Mutating a minibinder against a Thermogladius DUF2118 protein

The target is a DUF2118 domain-containing protein from Thermogladius.

Target sequence: MYYFPAVLIPCSSNARWCLVENQLCPSNDSCTEGVGFCVVEYESALNRVDFSNSQVLDDMVVIDKYGAGIRGSSGVYLRKGDRVCLQEVSSAYAYLTKKEGDAVKRGERIGFALSVKGAVRTVKSVCEGIITLIVNITWETPEKYIIVVVKEDELRRIHVREDKGGCVKERAG

Starting binder: QSESEIRKRRQLRLYQRNLRRFREVREAHGGEPPPDDPDDFGDGDEPENFDEVEAALERNIAELQ

A model of the two together, with the target as the first chain:
């Protein structure tokens, strides 16, 4: 079963998530040991990408399951200044055969495109690493996707915890 | 329900439309690729095998159902 991942950004009020080091957990209270995060519209992730310099413009978290039934679920933390590889796929009709979390090598097939006149092309990755975002920006014909890839050795992995009332502080008096 | 489910359904609808269009084009050209056109793709790779393209799209649709 496939589902789209979720995007979270830092927020100071009504944060439903708290990131402490590499652990992201639900929050009922203020996130005093880490940074609070709020879910945003997936497509808005592109507002946090600097297309001119191919880097992350502002911090964001991408998780592969949005809060539900997470058991060892993972995500990535995209930090301001992190380098990204960007690829646009634009055609009358397009479909990708990869999804967020998949590894890709340069030249690897990631989909197909069909023109209005019926020409068919294989879409090949220009990037190498882990796909962190696949953003459909048109949702109509002509179709356009932005793919965001981070090198595997530069990827900041996080662990998403299902929880127990959030990021619990283990304060001992 | 969740935004993930909404996007899944939107993606499924797009793939279903893509499959219908692909089959229409294939039938109109008798299974042969159309000629290249300078307004087409620009820098795309050479045309693919149509059977492989159709199978991949069918697989994508099945995964979203």
């Amino acid at each position: 079963m496939y589902y789209f991942p979720a995007v979270l950004i830092p927020c100071s009020s009504n944060a439903r998530w708290c990131l402490v080091e590499n652990q992201l957990c639900p929050s009922n209270d203020s996130c005093t040991e880490g940074v609070g995060f709020c879910v945003v519209e997936y497509e808005s992730a592109l507002n946090r990408v600097d297309f001119s310099n191919s880097q992350v413009l502002d911090d964001m978290v991408v998780i592969d399951k949005y809060g539900a039934g997470i058991r060892g679920s993972s995500g990535v933390y995209l930090r301001k200044g992190d380098r990204v590889c960007l690829q646009e796929v634009s055609s009358a009709y397009a479909y990708l055969t990869k999804k967020e979390g998949d590894a890709v090598k340069r030249g690897e097939r990631i989909g197909f495109a069909l023109s209005v006149k019926g020409a068919v092309r294989t879409v090949k990755s220009v990037c190498e690493g882990i796909i962190t975002l696949i953003v459909n920006i048109t949702w109509e014909t002509p179709e356009k996707y932005i793919i965001v890839v981070v090198k595997e050795d530069e990827l900041r992995r996080i662990h998403v915890r299902e929880d127990k009332g959030g990021c619990v502080k283990e304060r001992a008096g | 329900q969740s935004e993930s489910e909404i996007r899944k359904r939107r993606q499924l609808r797009l793939y279903q439309r893509n499959l219908r269009r692909f089959r229409e084009v294939r039938e109109a050209h008798g299974g042969e690729p159309p000629p290249d056109d300078p307004d087409d793709f620009g820098d795309g790779d050479e045309p693919e095998n149509f059977d492989e393209v159709e199978a991949a799209l069918e697989r994508n649709i099945a995964e979203l159902q």

All structures and effects on binding here are computed predictions, and none is measured.

Carrying alanine in place of Glu52 and isoleucine in place of Asn60, the binder is predicted to attach about as firmly as before. In its second helix, position 52 gives up a salt bridge to target Arg109, and position 60 trades a hydrogen bond to the target's Leu96 backbone for contact with Thr97. The new packing may offset the polar losses, but the two effects cannot be separated. The starting binder remains the working design.

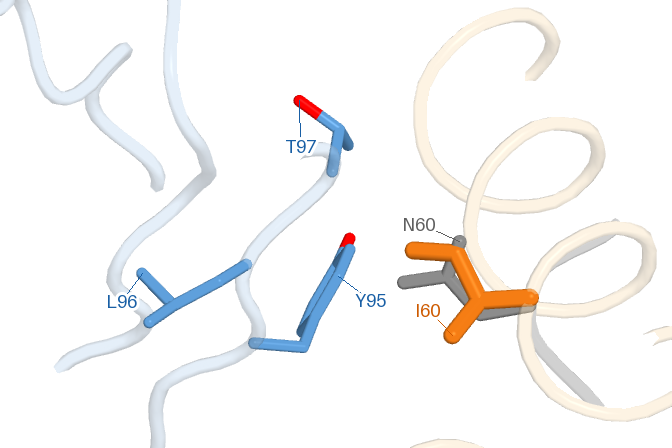
Isoleucine in place of Asn60 near target Tyr95, Leu96 and Thr97, with the old side chain gray, the new one orange and target residues blue. In every panel, a dashed line is a polar contact in that particular model; some don't hold up in repeat predictions, and the text doesn't count them.

After serine goes in place of Ala56 in the second helix, predicted affinity is higher. Alanine rests against target Phe112, whereas serine hydrogen-bonds to target Tyr95. A small hydroxyl plausibly adds a bond without crowding the site, although binder Val53 loses some packing. The mutation enters the working design.

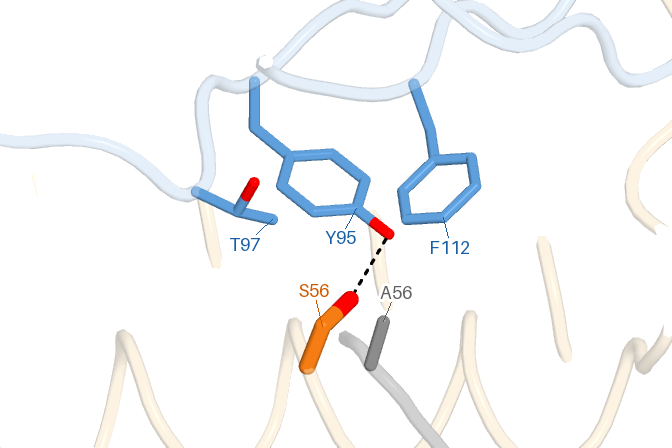
Serine in place of Ala56, with target Tyr95, Thr97 and Phe112.

With serine in place of Asn18 and histidine in place of Arg21, both in the first helix, modelled binding improves. Ser18 still touches target Tyr93 but drops asparagine's hydrogen bonds to the Ala94 backbone and Glu143. Like arginine, His21 lies against target Tyr93 and Leu114, and it also packs against Val116 and hydrogen-bonds to the Ser115 backbone. The compact ring may suit this partly nonpolar patch, but neither mutation can take the credit alone. Both are kept.

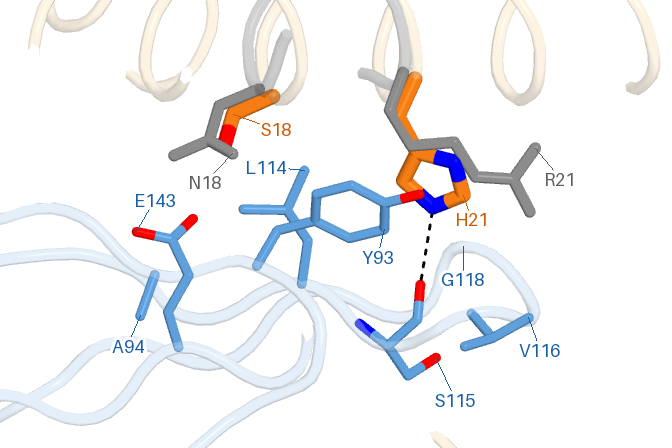
Histidine in place of Arg21 and serine in place of Asn18, with target Tyr93, Ala94, Leu114, Ser115, Val116 and Glu143.

Carrying isoleucine in place of Val53, the binder is expected to attach far less firmly. Both side chains meet target Phe112 from the second helix, but the backbone hydrogen bond from position 53 to target Tyr95 disappears. One extra carbon may be enough to push the helix out of a close fit. Val53 stays.

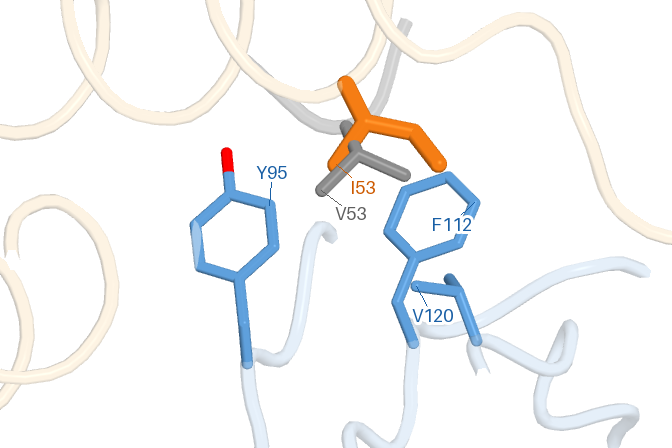
Isoleucine in place of Val53, with target Tyr95, Phe112 and Val120.

After lysine goes in place of His21 and proline in place of Phe41, computed affinity is about the same. Lys21 keeps target Tyr93 and Leu114 but loses Val116 and the bond to Ser115. In the binder's loop, Phe41 covers target residues 113 to 115 and 119 to 121, while proline makes only a backbone hydrogen bond to Arg121. The contacts do not explain why so much packing can go at no apparent cost. Neither mutation is kept.

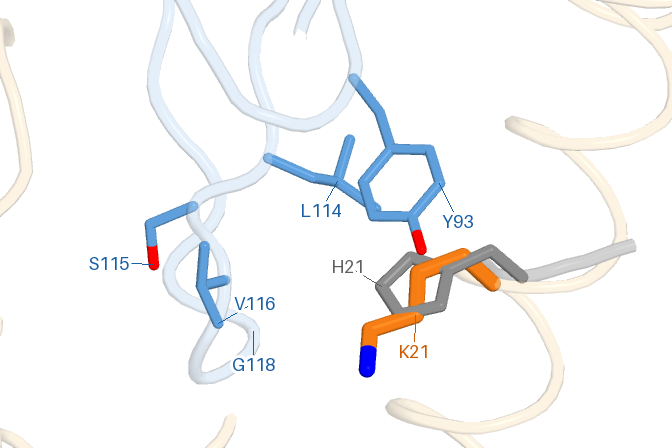
Lysine in place of His21, with target Tyr93, Leu114, Ser115 and Val116.

For leucine in place of Gln11, the prediction is that binding holds. From the first helix, glutamine touches target Phe4 and Trp139 and hydrogen-bonds to Tyr145. Leucine keeps only Trp139, where a nonpolar side chain on an aromatic ring may make up the difference. Gln11 stays.

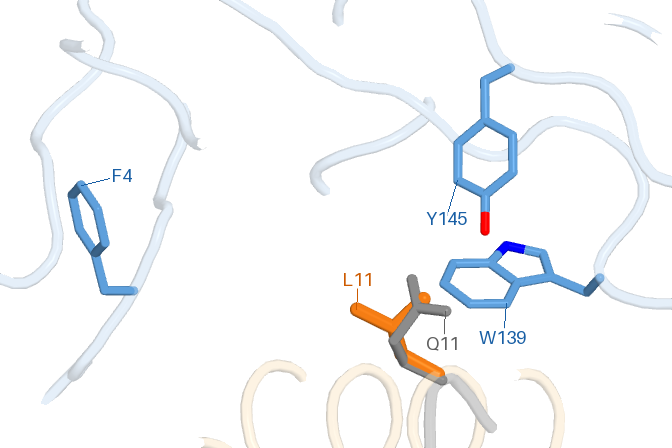
Leucine in place of Gln11, with target Phe4, Trp139 and Tyr145.

Carrying tryptophan in place of Ser4, the binder is modelled to attach with roughly equal firmness. Serine, early in the first helix, only grazes target Tyr3 and Phe4. The large ring reaches target Phe4, Tyr66 and Gly67, but binder Gln11 loses its hold on Phe4 and Tyr145, so gains and losses may cancel. The working design is unchanged.

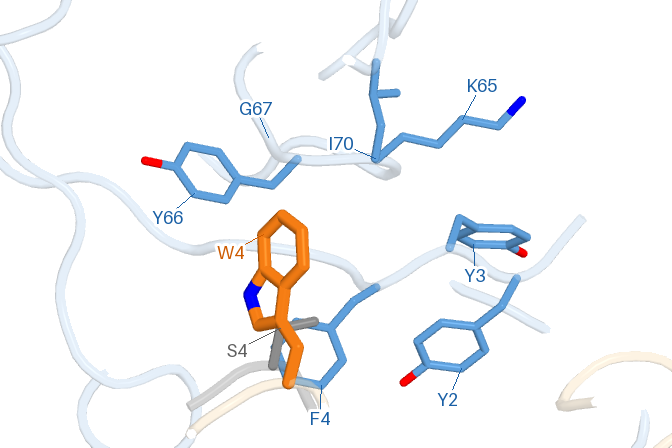
Tryptophan in place of Ser4, with target Phe4, Tyr66 and Gly67.

After valine goes in place of Pro47 in the loop, expected affinity is much the same. Proline touches target Val120. Valine adds Phe112 and Arg121 and forms a backbone-to-backbone hydrogen bond with Val120. These gains may be offset by the loss of proline's rigidity, or by binder Lys8 and Gln11 leaving target Phe4. Pro47 stays.

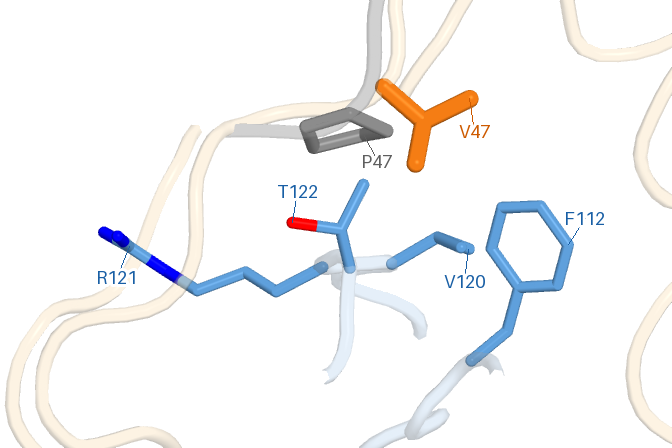
Valine in place of Pro47, with target Phe112, Val120 and Arg121.

With proline in place of Glu46, predicted binding improves. Glutamate only brushes target Arg121 and Thr122, and proline is just as lightly engaged with these and Val120. Nearby, however, the backbone of binder Gly44 gains a hydrogen bond to Arg121, and farther off, binder Leu14 reaches target Glu140. Proline restricts the backbone, so it may help by holding the loop in a shape that fits. It joins the working design.

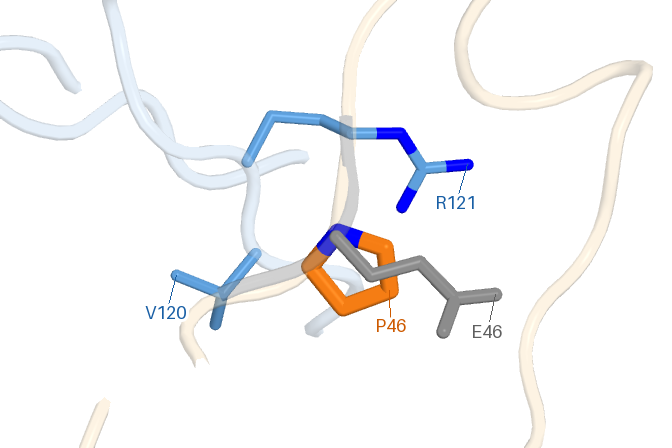
Proline in place of Glu46, with target Val120 and Arg121.

Carrying tyrosine in place of Leu57, the binder is predicted to attach much less firmly. Tyrosine keeps leucine's contact with target Tyr95 and adds a backbone hydrogen bond to it. Along the same helix, though, Glu52 loses target Arg109 and Phe112, and Asn60 loses its bond to target Leu96. The larger ring seems to shift the second helix on the target. Leu57 stays.

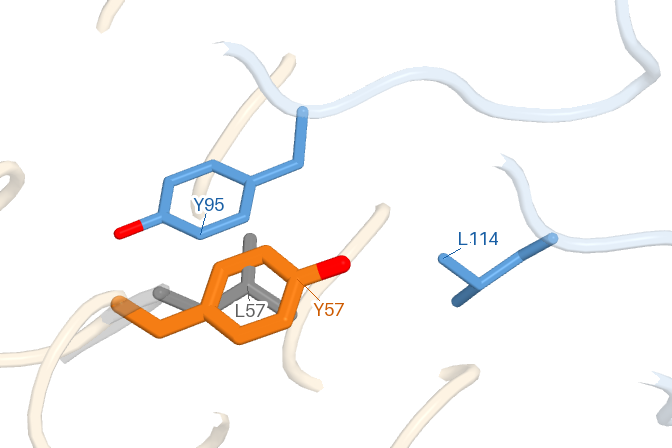
Tyrosine in place of Leu57, with target Tyr95 and Leu114.

After isoleucine goes in place of Ser18, modelled affinity is about level. Serine touches only target Tyr93, while isoleucine also reaches Ala94, Tyr95 and Leu114. Binder Arg17 gains a salt bridge to target Glu143, but binder Gln11 loses its bond to target Tyr145. The site evidently has room for a branched nonpolar group without rewarding it. Ser18 stays.

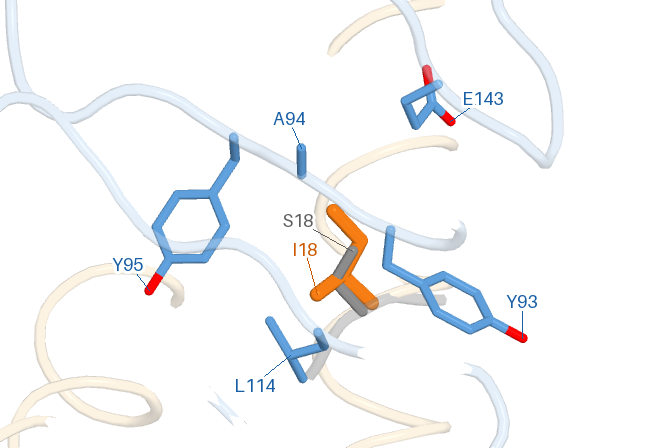
Isoleucine in place of Ser18, with target Tyr93, Ala94, Tyr95 and Leu114.

For methionine in place of Arg17, computed binding holds. Arginine lies against target Tyr93 from the first helix, whereas methionine only skims Tyr93 and Thr141. Neither the positive charge nor that packing appears essential. The mutation is not kept.

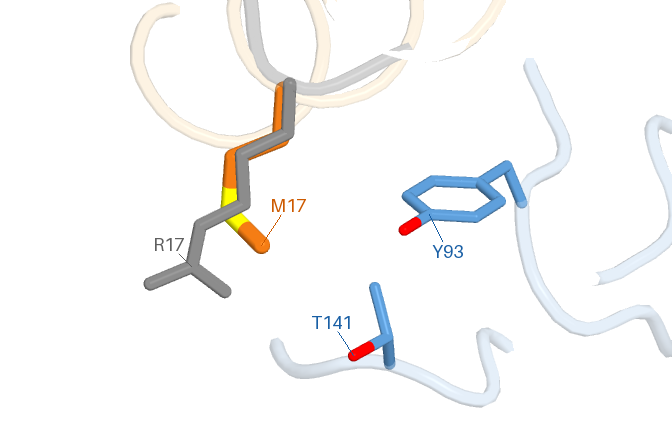
Methionine in place of Arg17, with target Tyr93 and Thr141.

Carrying aspartate in place of Ser56, the binder is expected to attach less firmly. The hydrogen bond to target Tyr95 gives way to contacts with Thr97 and Phe112 and a salt bridge to Arg109, while binder Pro47 and Glu52 come away from Phe112. Pressing a charged group against an aromatic ring may cost more than the salt bridge returns. Ser56 stays.

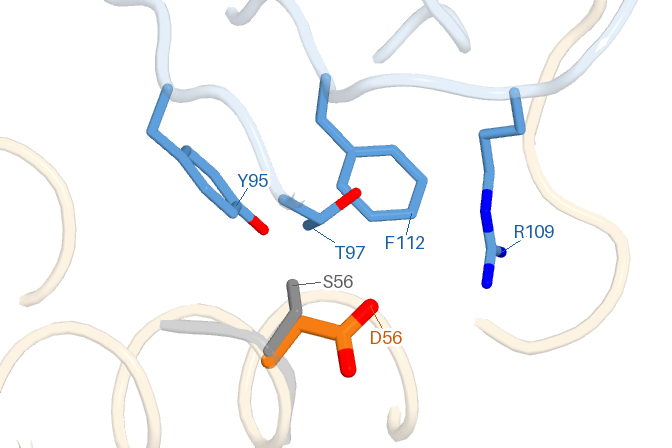
Aspartate in place of Ser56, with target Tyr95, Thr97, Arg109 and Phe112.

After tryptophan goes in place of Ser4 and asparagine in place of Ser18, predicted affinity is about the same. Trp4 settles against target Phe4, and Asn18 recovers its hydrogen bonds to the target's Ala94 backbone and Glu143. Since tryptophan alone made little difference earlier, position 18 seems to accept either polar residue. That hints at His21 as the source of the earlier paired gain, without isolating it. Neither mutation is kept.

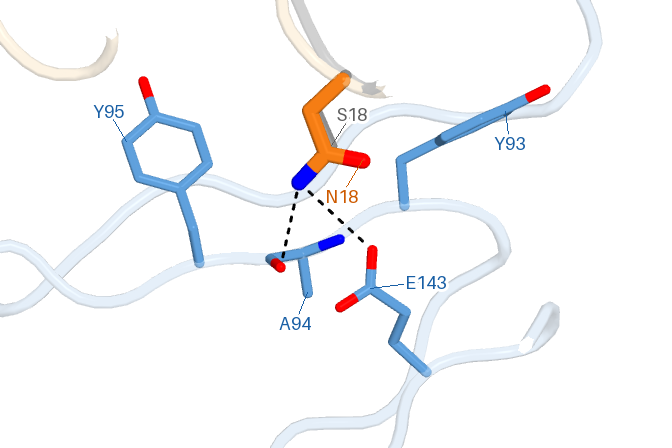
Asparagine in place of Ser18, with target Tyr93, Ala94 and Glu143.

With tyrosine in place of Asn60, modelled binding worsens sharply. The hydrogen bond to the target's Leu96 backbone is replaced by one to the Thr97 backbone, with packing against Thr97 and Lys99. Isoleucine also gave up the Leu96 bond, in a pair of mutations with little effect, so the ring's bulk is a likelier cause than that loss alone. Asn60 stays.

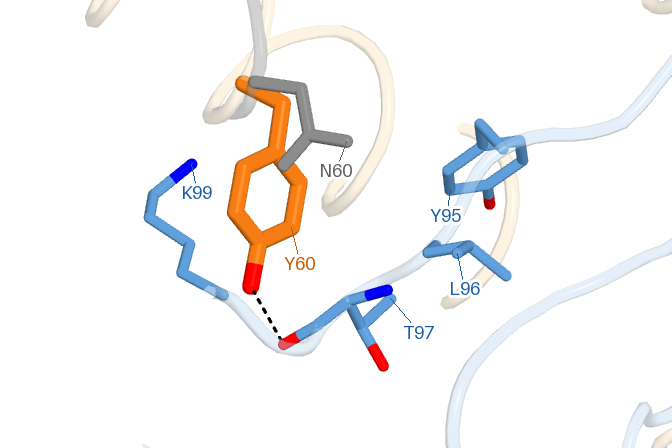
Tyrosine in place of Asn60, with target Leu96, Thr97 and Lys99.

Carrying valine in place of Ser4, the binder is computed to attach about as firmly as before. Valine exchanges serine's faint touch on target Tyr3 and Phe4 for contact with Tyr66. As with tryptophan, extra nonpolar surface at this end of the helix seems to add little. Ser4 stays.

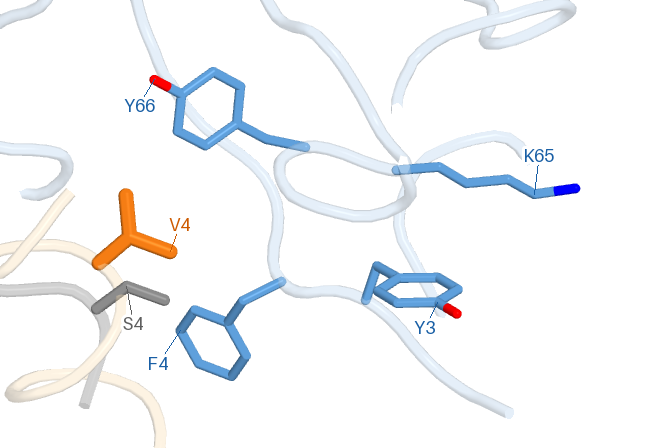
Valine in place of Ser4, with target Tyr3, Phe4 and Tyr66.

The best design overall carries serine in place of Asn18, histidine in place of Arg21, proline in place of Glu46 and serine in place of Ala56. Its predicted binding is far better than that of the starting binder, and its interface is modelled with confidence.

Final binder: QSESEIRKRRQLRLYQRSLRHFREVREAHGGEPPPDDPDDFGDGDPPENFDEVEASLERNIAELQ

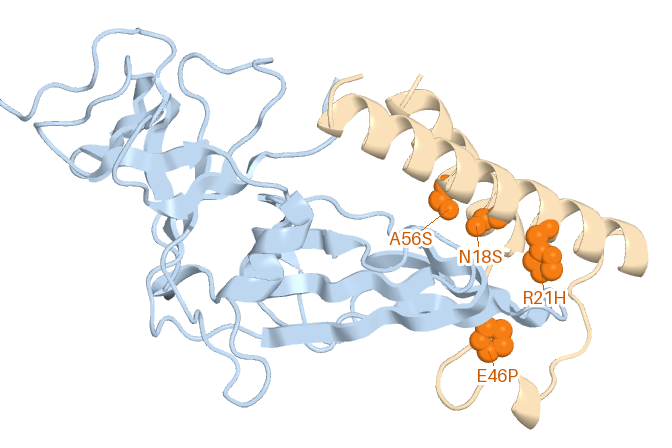
The whole final complex, with the target pale blue, the binder pale orange and the side chains that differ from the start as orange spheres.

The predictions favor a close-fitting second helix over target Tyr95, Leu96 and Phe112. That means valine at binder position 53, a small uncharged hydrogen-bonding serine at 56, leucine at 57 and a modest side chain such as asparagine at 60. Isoleucine at 53, aspartate at 56 and tyrosine at 57 or 60 are the changes to avoid, even where they add contacts.

In the loop, the predictions favor proline at 46, probably for its backbone shape. Binder Asp36, Asp37 and Asp45 pair with target Arg121, Lys117 and Lys124, suggesting that this side suits acidic residues, though none of the three was varied. Binder Phe41 covers a broad patch, yet its replacement is tolerated alongside lysine at 21.

On the first helix, binder Arg7, Arg10, Gln11 and Leu14 gather around target Trp139, and His21, favored together with Ser18, sits against target Tyr93, Leu114 and Val116. Positions 4, 11, 17 and 18, like 47 in the loop, accept the alternatives tried. Across this target, the predictions favor fit and backbone shape over added bulk.